# Fitting an antibody to a winged-helix domain of SelB

The binder, an antibody Fv, covers a largely helical surface where leucines and alanines lie among charged side chains. That surface belongs to the fourth winged-helix domain of bacterial elongation factor SelB.

Target: MQVPSPDELINTLKLDRNTARKIIQLMVKENALVKISDDMLIHRATVDKLIADVKALKSKNPKMGVGEFKDLTGVSRKFAIPLLEYLDRQRVTRRVGDERMIL

Starting design: VH: QVQLQQSGAELAKPGASVNLSCKASGYTFTSGEMHWVKQRPGQGLEWIGYIKPKFGIASYNQQFKDKATLTADKSSSTAYMQLSRLTYEDSSVYYCARSNKYLLGIFSYFDVWGTGTTVTVSS VL: DVLMTQIPLSLPVSLGDQASISCRSSQNLIDLLGNNGLEWYLQKPGQSPKLLIYKGSNRASGVPDRFSGSGSGTDFTLKISRVEAEDLGVYYCFQGFAVTLTFGSGTKLEIK

Predicted complex (target, then binder):
């Protein structure tokens, strides 16, 4: 699974760059888009499904490595690390060495 | 060809439980999600939830979390739904449906549906 | 939950008529790549539901080209250019996007 960059998203809006950037900023402010990292925006519905699946995994195995996360989500490592760091900030996971504990 | 064969009709009393099965063939059972949908007689469709057979994890519509339990047996390529504490409102046709997803998206769409299982709850 | 509102609930037609069914979602169904999470299903009498349209406008395998889906954001339309007897049944819009998946209430396409 690939995620478009902010520039790719801007290019699809058929608007001048400043107006497109303001619309994206408004969508982030209103929680329609979630800023995972500077280069990564994800729709709120996608993030919610991700969190639900990770929380459901806790009862099977509360420890999750990057490999297991990639298997669960279908994302490449490039997208997996920012998403895991986001989950850490949201207190869905906590980093423990090379793994995450699902909270 | 992809097929979802569901178990036969169930007649049950209020308060009982039933187990419904959905046997998959023609594709890799562990490659996606199996969803369940309820349809009361003469009524519309209600989504119940899904199971990811590879991981044994399930997600539920909040309205069904205390009613339905979703499991899967990878060795027989069969998904199961248990309905507990049956009431007359549980009398319905229940469908399983295979989810397929877009590349680069997470949208679910049900490209193959099971044959349906009728559950009748009566005294 | 995402509310899916269908209009009309019943659509009486004569064979050969054009038919149009509307669906409105309470939330935007477009992903970051511009893909539409709106789907249409047809349930013919006595049958399981069958996928008709996915991604808002893509016809599923075996679906005739007289069926077309359109719309964006929160407003979606299914059109049938010339209704045939095999098209009768209940049409459901559906969003496969959110955590809780939801169907519209259905539109029964039936003979006048």
């Amino acid at each position: 699974m690939q995620v478009p960059s902010p520039d790719e998203l801007i290019n699809t809006l058929k608007l001048d760059r400043n107006t497109a950037r303001k619309i994206i900023q408004l969508m982030v402010k209103e929680n329609a888009l979630v800023k995972i990292s500077d280069d990564m925006l994800i729709h709120r519905a996608t993030v919610d499904k991700l969190i639900a699946d990770v929380k459901a995994l806790k009862s099977k195995n509360p420890k999750m490595g990057v490999g297991e996360f990639k298997d669960l989500t279908g994302v490449s490592r490039k997208f997996a690390i920012p998403l895991l760091e986001y989950l850490d900030r949201q207190r869905v996971t906590r980093r423990v060495g090379d793994e995450r504990m699902i909270l | 060809q992809v097929q979802l064969q569901q178990s036969g009709a169930e007649l049950a009393k209020p308060g009982a439980s039933v187990n419904l099965s959905c046997k998959a063939s023609g594709y890799t059972f562990t490659s996606g999600e199996m969803h369940w949908v309820k349809q009361r007689p003469g009524q519309g469709l209600e989504w119940i939830g899904y199971i990811k057979p590879k991981f044994g994890i399930a997600s539920y519509n909040q309205q069904f979390k205390d009613k339905a339990t979703l499991t899967a047996d990878k060795s027989s390529s069969t998904a199961y739904m248990q309905l507990s504490r049956l009431t007359y409102e549980d009398s319905s046709v229940y469908y399983c449906a295979r989810s397929n997803k877009y590349l680069l998206g997470i949208f679910s769409y049900f490209d193959v549906w099971g044959t349906g299982t009728t559950v009748t709850v009566s005294s | 939950d995402v509310l899916m509102t269908q209009i009309p609930l019943s659509l009486p037609v004569s064979l050969g008529d054009q038919a149009s069914i509307s669906c409105r979602s309470s939330q935007n169904l477009i992903d970051l790549l511009g893909n539409n999470g709106l789907e249409w299903y047809l349930q013919k009498p006595g049958q399981s539901p069958k996928l008709l349209i996915y991604k808002g406008s893509n016809r599923a395998s075996g679906v005739p080209d007289r069926f077309s889906g359109s719309g964006s954001g929160t407003d979606f339309t299914l059109k049938i250019s010339r209704v045939e007897a095999e098209d009768l049944g209940v049409y459901y819009c559906f969003q496969g996007f959110a955590v809780t998946l939801t169907f519209g209430s259905g539109t029964k396409l039936e003979i006048k």

All structures, and all verdicts on whether binding rises, falls or holds, are computed rather than measured. HC and LC mark the binder's heavy and light chains, each numbered sequentially rather than by an antibody scheme.

## Trial 1

Q: What's HC I57H likely to do to binding?

A: Likely diminish it greatly. In CDR-H2, HC I57 rests against target helix residues D53, A56 and L57. Histidine yields no reliable pose, perhaps because a flat, polar ring fits that patch poorly.

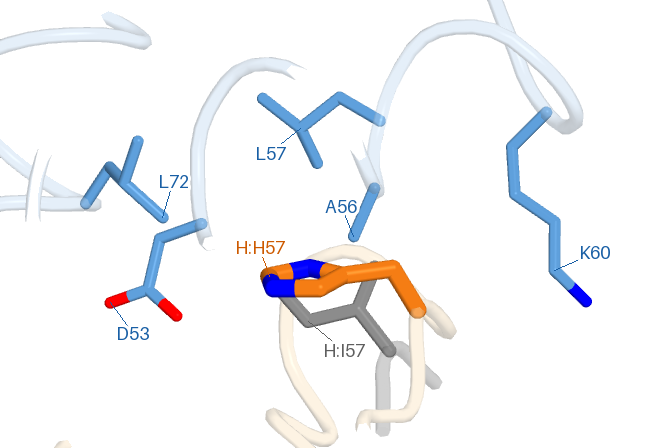
HC I57H near target D53, A56 and L57, with the old side chain gray, the new one orange and target residues blue. Only one of the repeated predictions is pictured each time, with dashes for its possible hydrogen bonds; only those that persist from model to model count as bonds in the text.

## Trial 2

Q: If we make HC I57Y, do we lose predicted affinity?

A: Yes, predicted affinity falls sharply. The binder again cannot be placed with confidence. Tyrosine may be too bulky for the space isoleucine occupies.

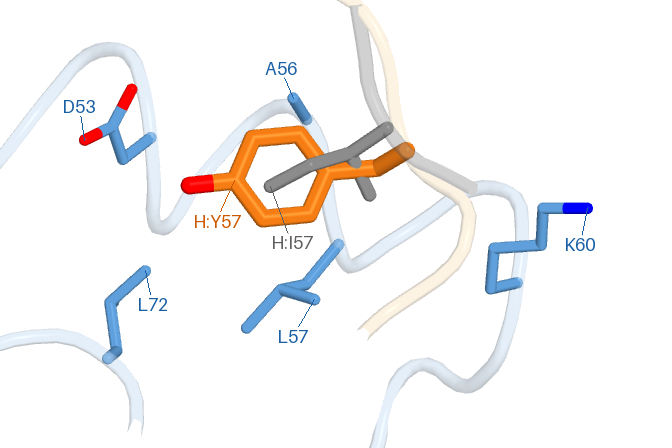
HC I57Y near target D53, A56 and L57.

## Trial 3

Q: Would ordering HC I57M with LC F97L likely give me a better binder?

A: No, a worse one is predicted. Besides altering HC I57, this removes the CDR-L3 ring that lies against target H43 and A45. Both replacements stay hydrophobic, suggesting that shape matters, but the pose is uncertain and neither can be blamed alone.

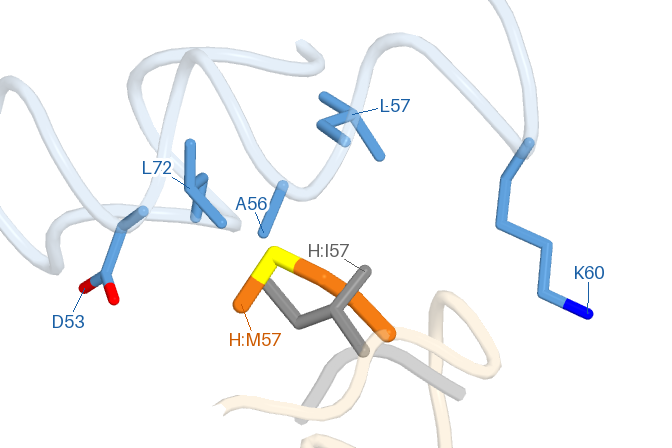
HC I57M near target D53, A56 and L57.

## Trial 4

Q: Is the HC F55G variant expected to bind less well than the current lead?

A: Yes, far less well in the prediction. HC F55, in CDR-H2, covers target D71 and L72. Glycine removes the side chain and may loosen the loop; no dependable pose emerges.

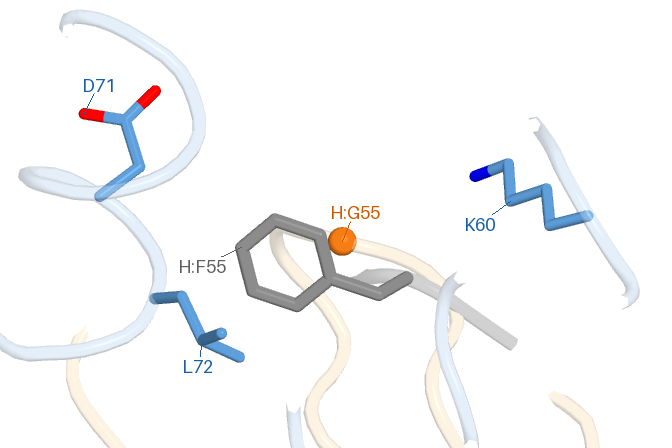
HC F55G near target K60, D71 and L72.

## Trial 5

Q: What are LC L32M and LC N36S likely to do to binding?

A: Likely enhance it, and both join the current lead. In CDR-L1, LC L32 touches target L33, whereas methionine reaches target P4, L9 and I42. Its flexible chain may suit this hydrophobic patch. LC position 36 makes no stable contact before or after, though credit cannot be divided between the replacements. Elsewhere, HC K52 loses its hydrogen bond to the target L72 backbone.

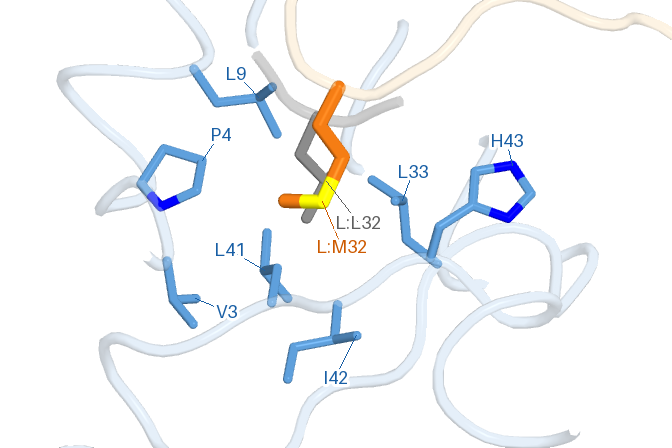
LC L32M near target P4, L9, L33 and I42.

## Trial 6

Q: If we make HC L104V, does modelled affinity drop?

A: No, modelled affinity is roughly kept, and the current lead stands. This CDR-H3 residue trades target T46 for Q2. HC K52 regains its backbone hydrogen bond and HC K54 meets target D71, but HC E33 nears the like-charged target D53. These shifts may cancel.

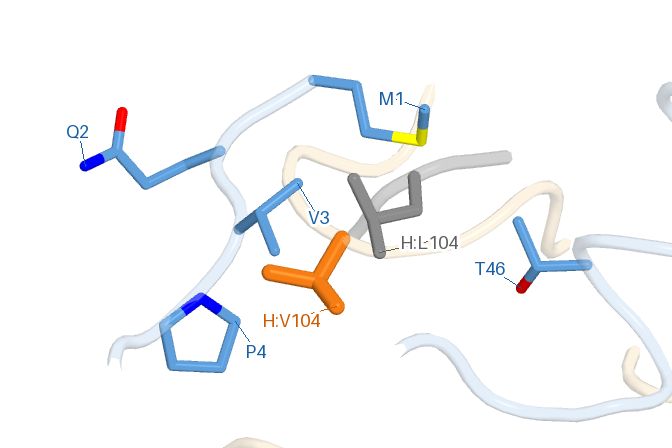
HC L104V near target Q2 and T46.

## Trial 7

Q: Would HC I57L with HC L104I be expected to give me a better binder?

A: No, expect a far worse one. The original residues touch target D53, A56 and L57, and target T46, respectively; the variant has no trustworthy pose. Both replacements only move a branch, which points to shape without revealing which position is responsible.

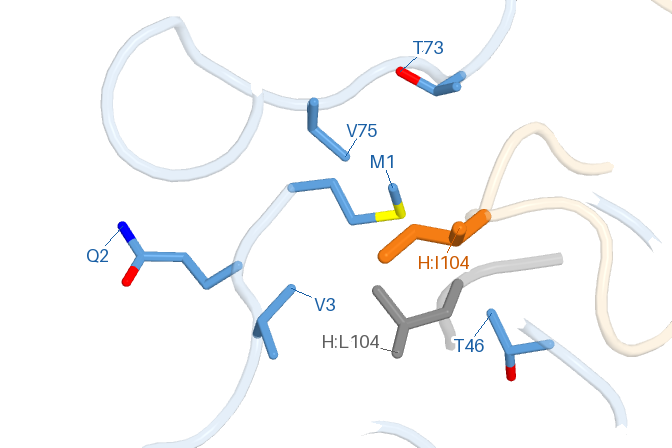
HC L104I near target M1, T46 and V75.

## Trial 8

Q: Is the HC F55E variant predicted to bind less well than the current lead?

A: Yes, weaker binding is predicted. Glutamate keeps contact with target L72 but loses target D71, plausibly through charge repulsion. A new hydrogen bond from HC Y50 to target K49 apparently does not compensate.

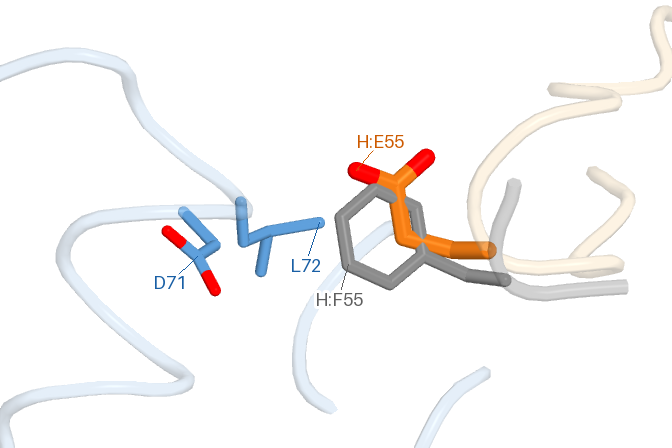
HC F55E near target D71 and L72.

## Trial 9

Q: What's HC L104R likely to do to binding?

A: Likely nothing, so leucine stays. Arginine lies against target G74 instead of T46. With valine also tolerated, this position seems able to find different partners.

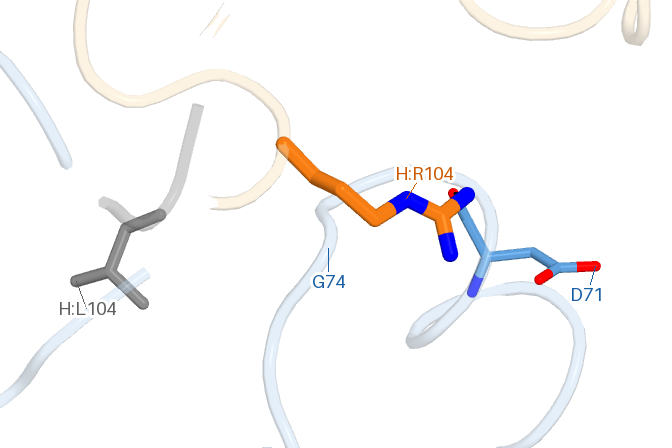
HC L104R near target D71 and G74, with the old binder laid onto the new pose.

## Trial 10

Q: If we make HC G105I, do we lose computed affinity?

A: No, computed affinity holds about level, and the current lead is unchanged. Neither residue steadily touches the target from this CDR-H3 site, which may explain why bulk is tolerated. HC K52 gains packing against target D53 without evident benefit.

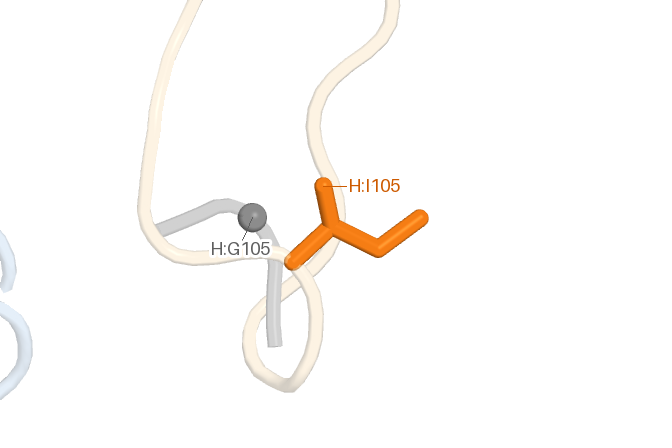
HC G105I, with no target residue close enough to draw.

## Trial 11

Q: Would ordering HC F55N likely improve on the binder I have now?

A: No, a much worse binder is predicted. With asparagine replacing the ring over target D71 and L72, no convincing pose is found. A small amide probably offers too little packing surface.

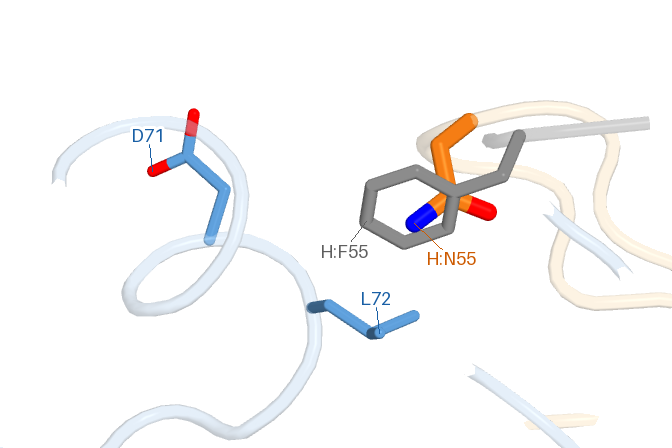
HC F55N near target D71 and L72.

## Trial 12

Q: Does the modelled HC I57N variant bind less well than the current lead?

A: Yes, its modelled binding is weaker. Asparagine still touches target A56 and L57, and swaps packing against target D53 for a hydrogen bond to its backbone. HC Y50 gains a hydrogen bond to target K49, but like charges approach: HC E33 to target D53, and HC K52 to target K49. The polar gains seem not to replace isoleucine's fit.

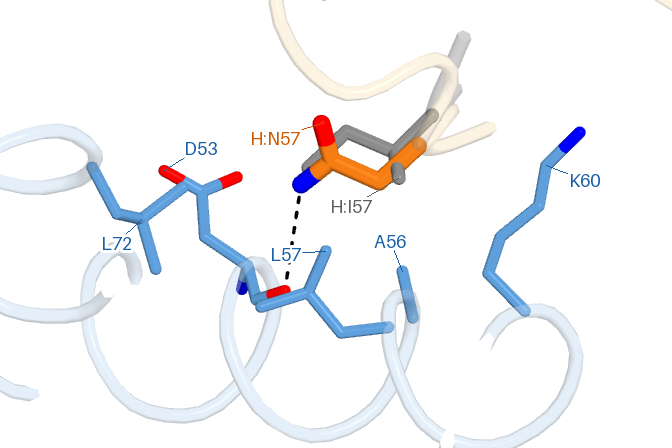
HC I57N near target D53, A56 and L57.

## Trial 13

Q: What are HC Y50R and HC F55H likely to do to binding?

A: Likely little, and neither is carried forward. In CDR-H2, HC Y50 touches target K49 and hydrogen-bonds to target D53; arginine instead forms a salt bridge with that aspartate. Histidine preserves packing against target D71 and L72 and adds a hydrogen bond to the former. A ring may be what matters here, although one replacement could mask the other's cost.

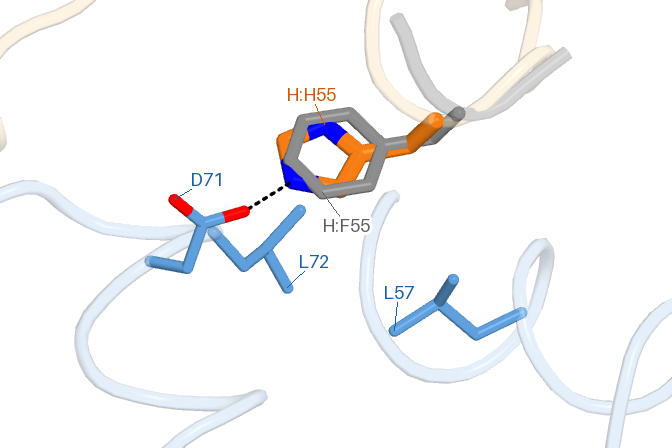
HC F55H near target L57, D71 and L72.

## Trial 14

Q: If we make HC E33T, do we lose predicted affinity?

A: No, predicted affinity rises, and this becomes the current lead. The CDR-H1 glutamate's salt bridge with target K49 disappears, and threonine makes no lasting contact. Meanwhile, HC K52 gains packing against target D53, and LC L33 against target T12. Removing an acid that can approach target D53 may outweigh the lost bridge.

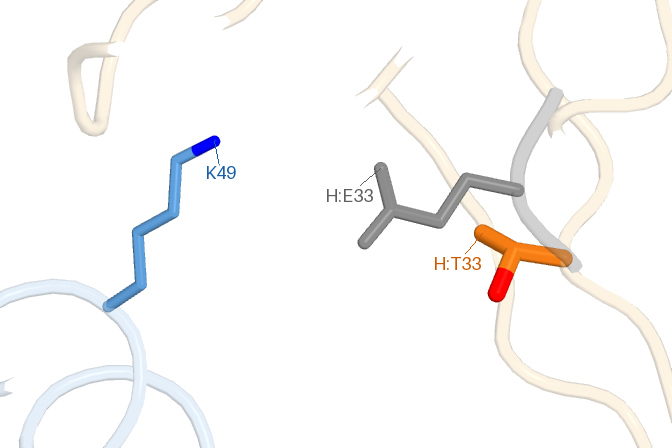
HC E33T near target K49.

## Trial 15

Q: Should I expect a better binder from ordering HC I57V?

A: No, a worse one is expected. Valine retains target A56 and L57 but loses D53. Contacts from HC L103 to target G74 and from LC L33 to target T12 also vanish. Being one carbon shorter, valine may seat the binder differently.

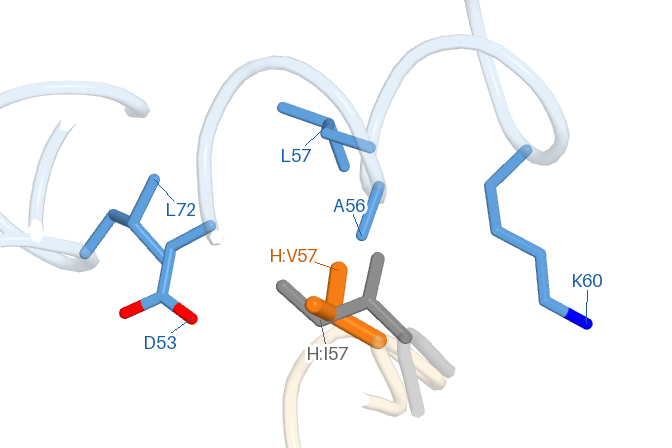
HC I57V near target D53, A56 and L57.

## Trial 16

Q: Is the HC A58I variant predicted to bind less well than the current lead?

A: No, it is predicted to bind better and becomes the current lead. This CDR-H2 position only grazes target A56 before and after. HC I57 loses its contact with that alanine, and LC F97 loses a backbone hydrogen bond to target K49. The contacts do not explain the gain.

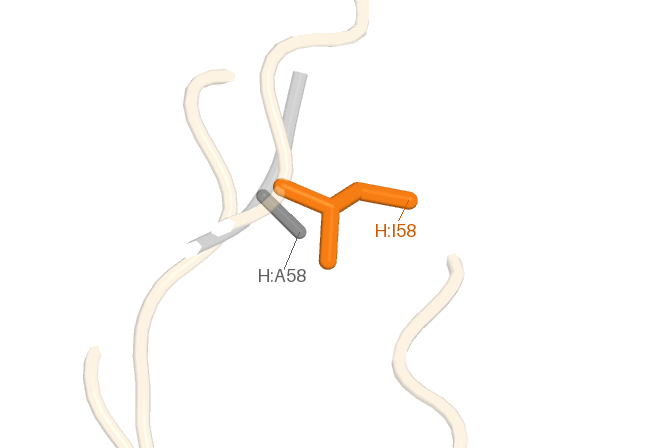
HC A58I, with no target residue close enough to draw.

## Trial 17

Q: What's HC I57V likely to do to binding, now beside HC I58?

A: Likely diminish it greatly, so isoleucine stays. Isoleucine touches target D53, L57 and L72; valine keeps the first two but exchanges target L72 for A56. HC L104 also loses target L50. Shorter reach may again disturb the wider fit.

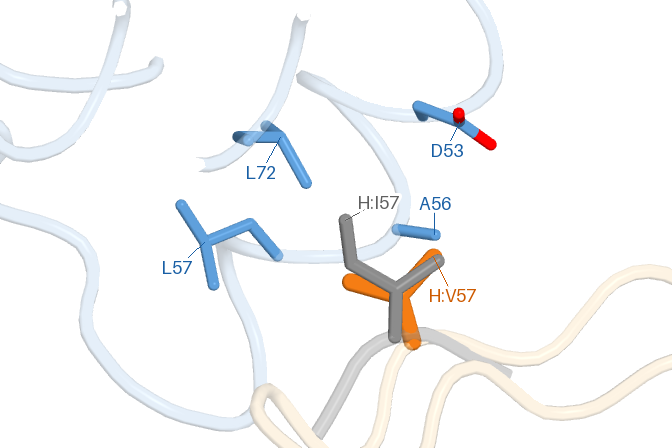
HC I57V near target D53, A56, L57 and L72.

## The resulting design

The best design carries HC E33T, HC A58I, LC L32M and LC N36S. It is predicted to bind far better than the start, with moderate confidence in the modelled interface.

Final design: VH: QVQLQQSGAELAKPGASVNLSCKASGYTFTSGTMHWVKQRPGQGLEWIGYIKPKFGIISYNQQFKDKATLTADKSSSTAYMQLSRLTYEDSSVYYCARSNKYLLGIFSYFDVWGTGTTVTVSS VL: DVLMTQIPLSLPVSLGDQASISCRSSQNLIDMLGNSGLEWYLQKPGQSPKLLIYKGSNRASGVPDRFSGSGSGTDFTLKISRVEAEDLGVYYCFQGFAVTLTFGSGTKLEIK

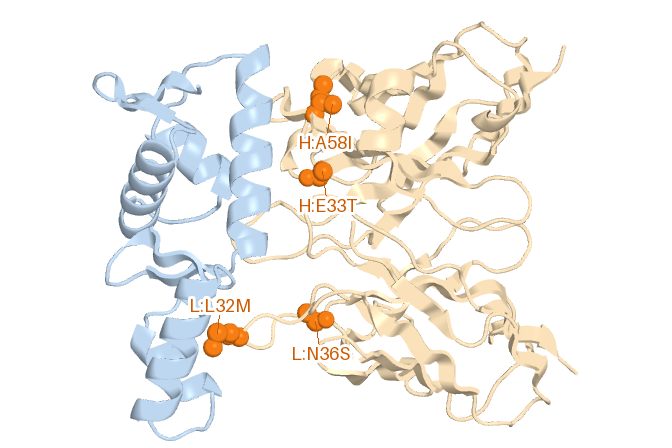
The whole final complex, with the target pale blue, the binder pale orange and side chains that differ from the start as orange spheres.

## What this target wants

The predictions favor closely fitted CDR-H2 packing: isoleucine at HC 57 against target D53, L57 and L72, and a ring at HC 55 over target D71 and L72. Alongside them, HC Y50 and HC K52 offer target D53 a hydrogen bond and a positive charge. Neutral threonine is preferred to glutamate at HC 33, and isoleucine to alanine at HC 58.

The light chain supplies mostly hydrophobic contacts. LC M32, favored together with LC S36, ends up against target L9, M27 and L33. LC F97 covers target H43 and A45, while LC V99 meets target D48 and K49. In CDR-H3, HC L104 finishes among target M1, T46, L50, V75 and L83, so its earlier tolerance may not carry over.

Above all, the predictions advise against small or acidic residues at HC 55, and against trading HC I57 for a ring, a polar group or even valine.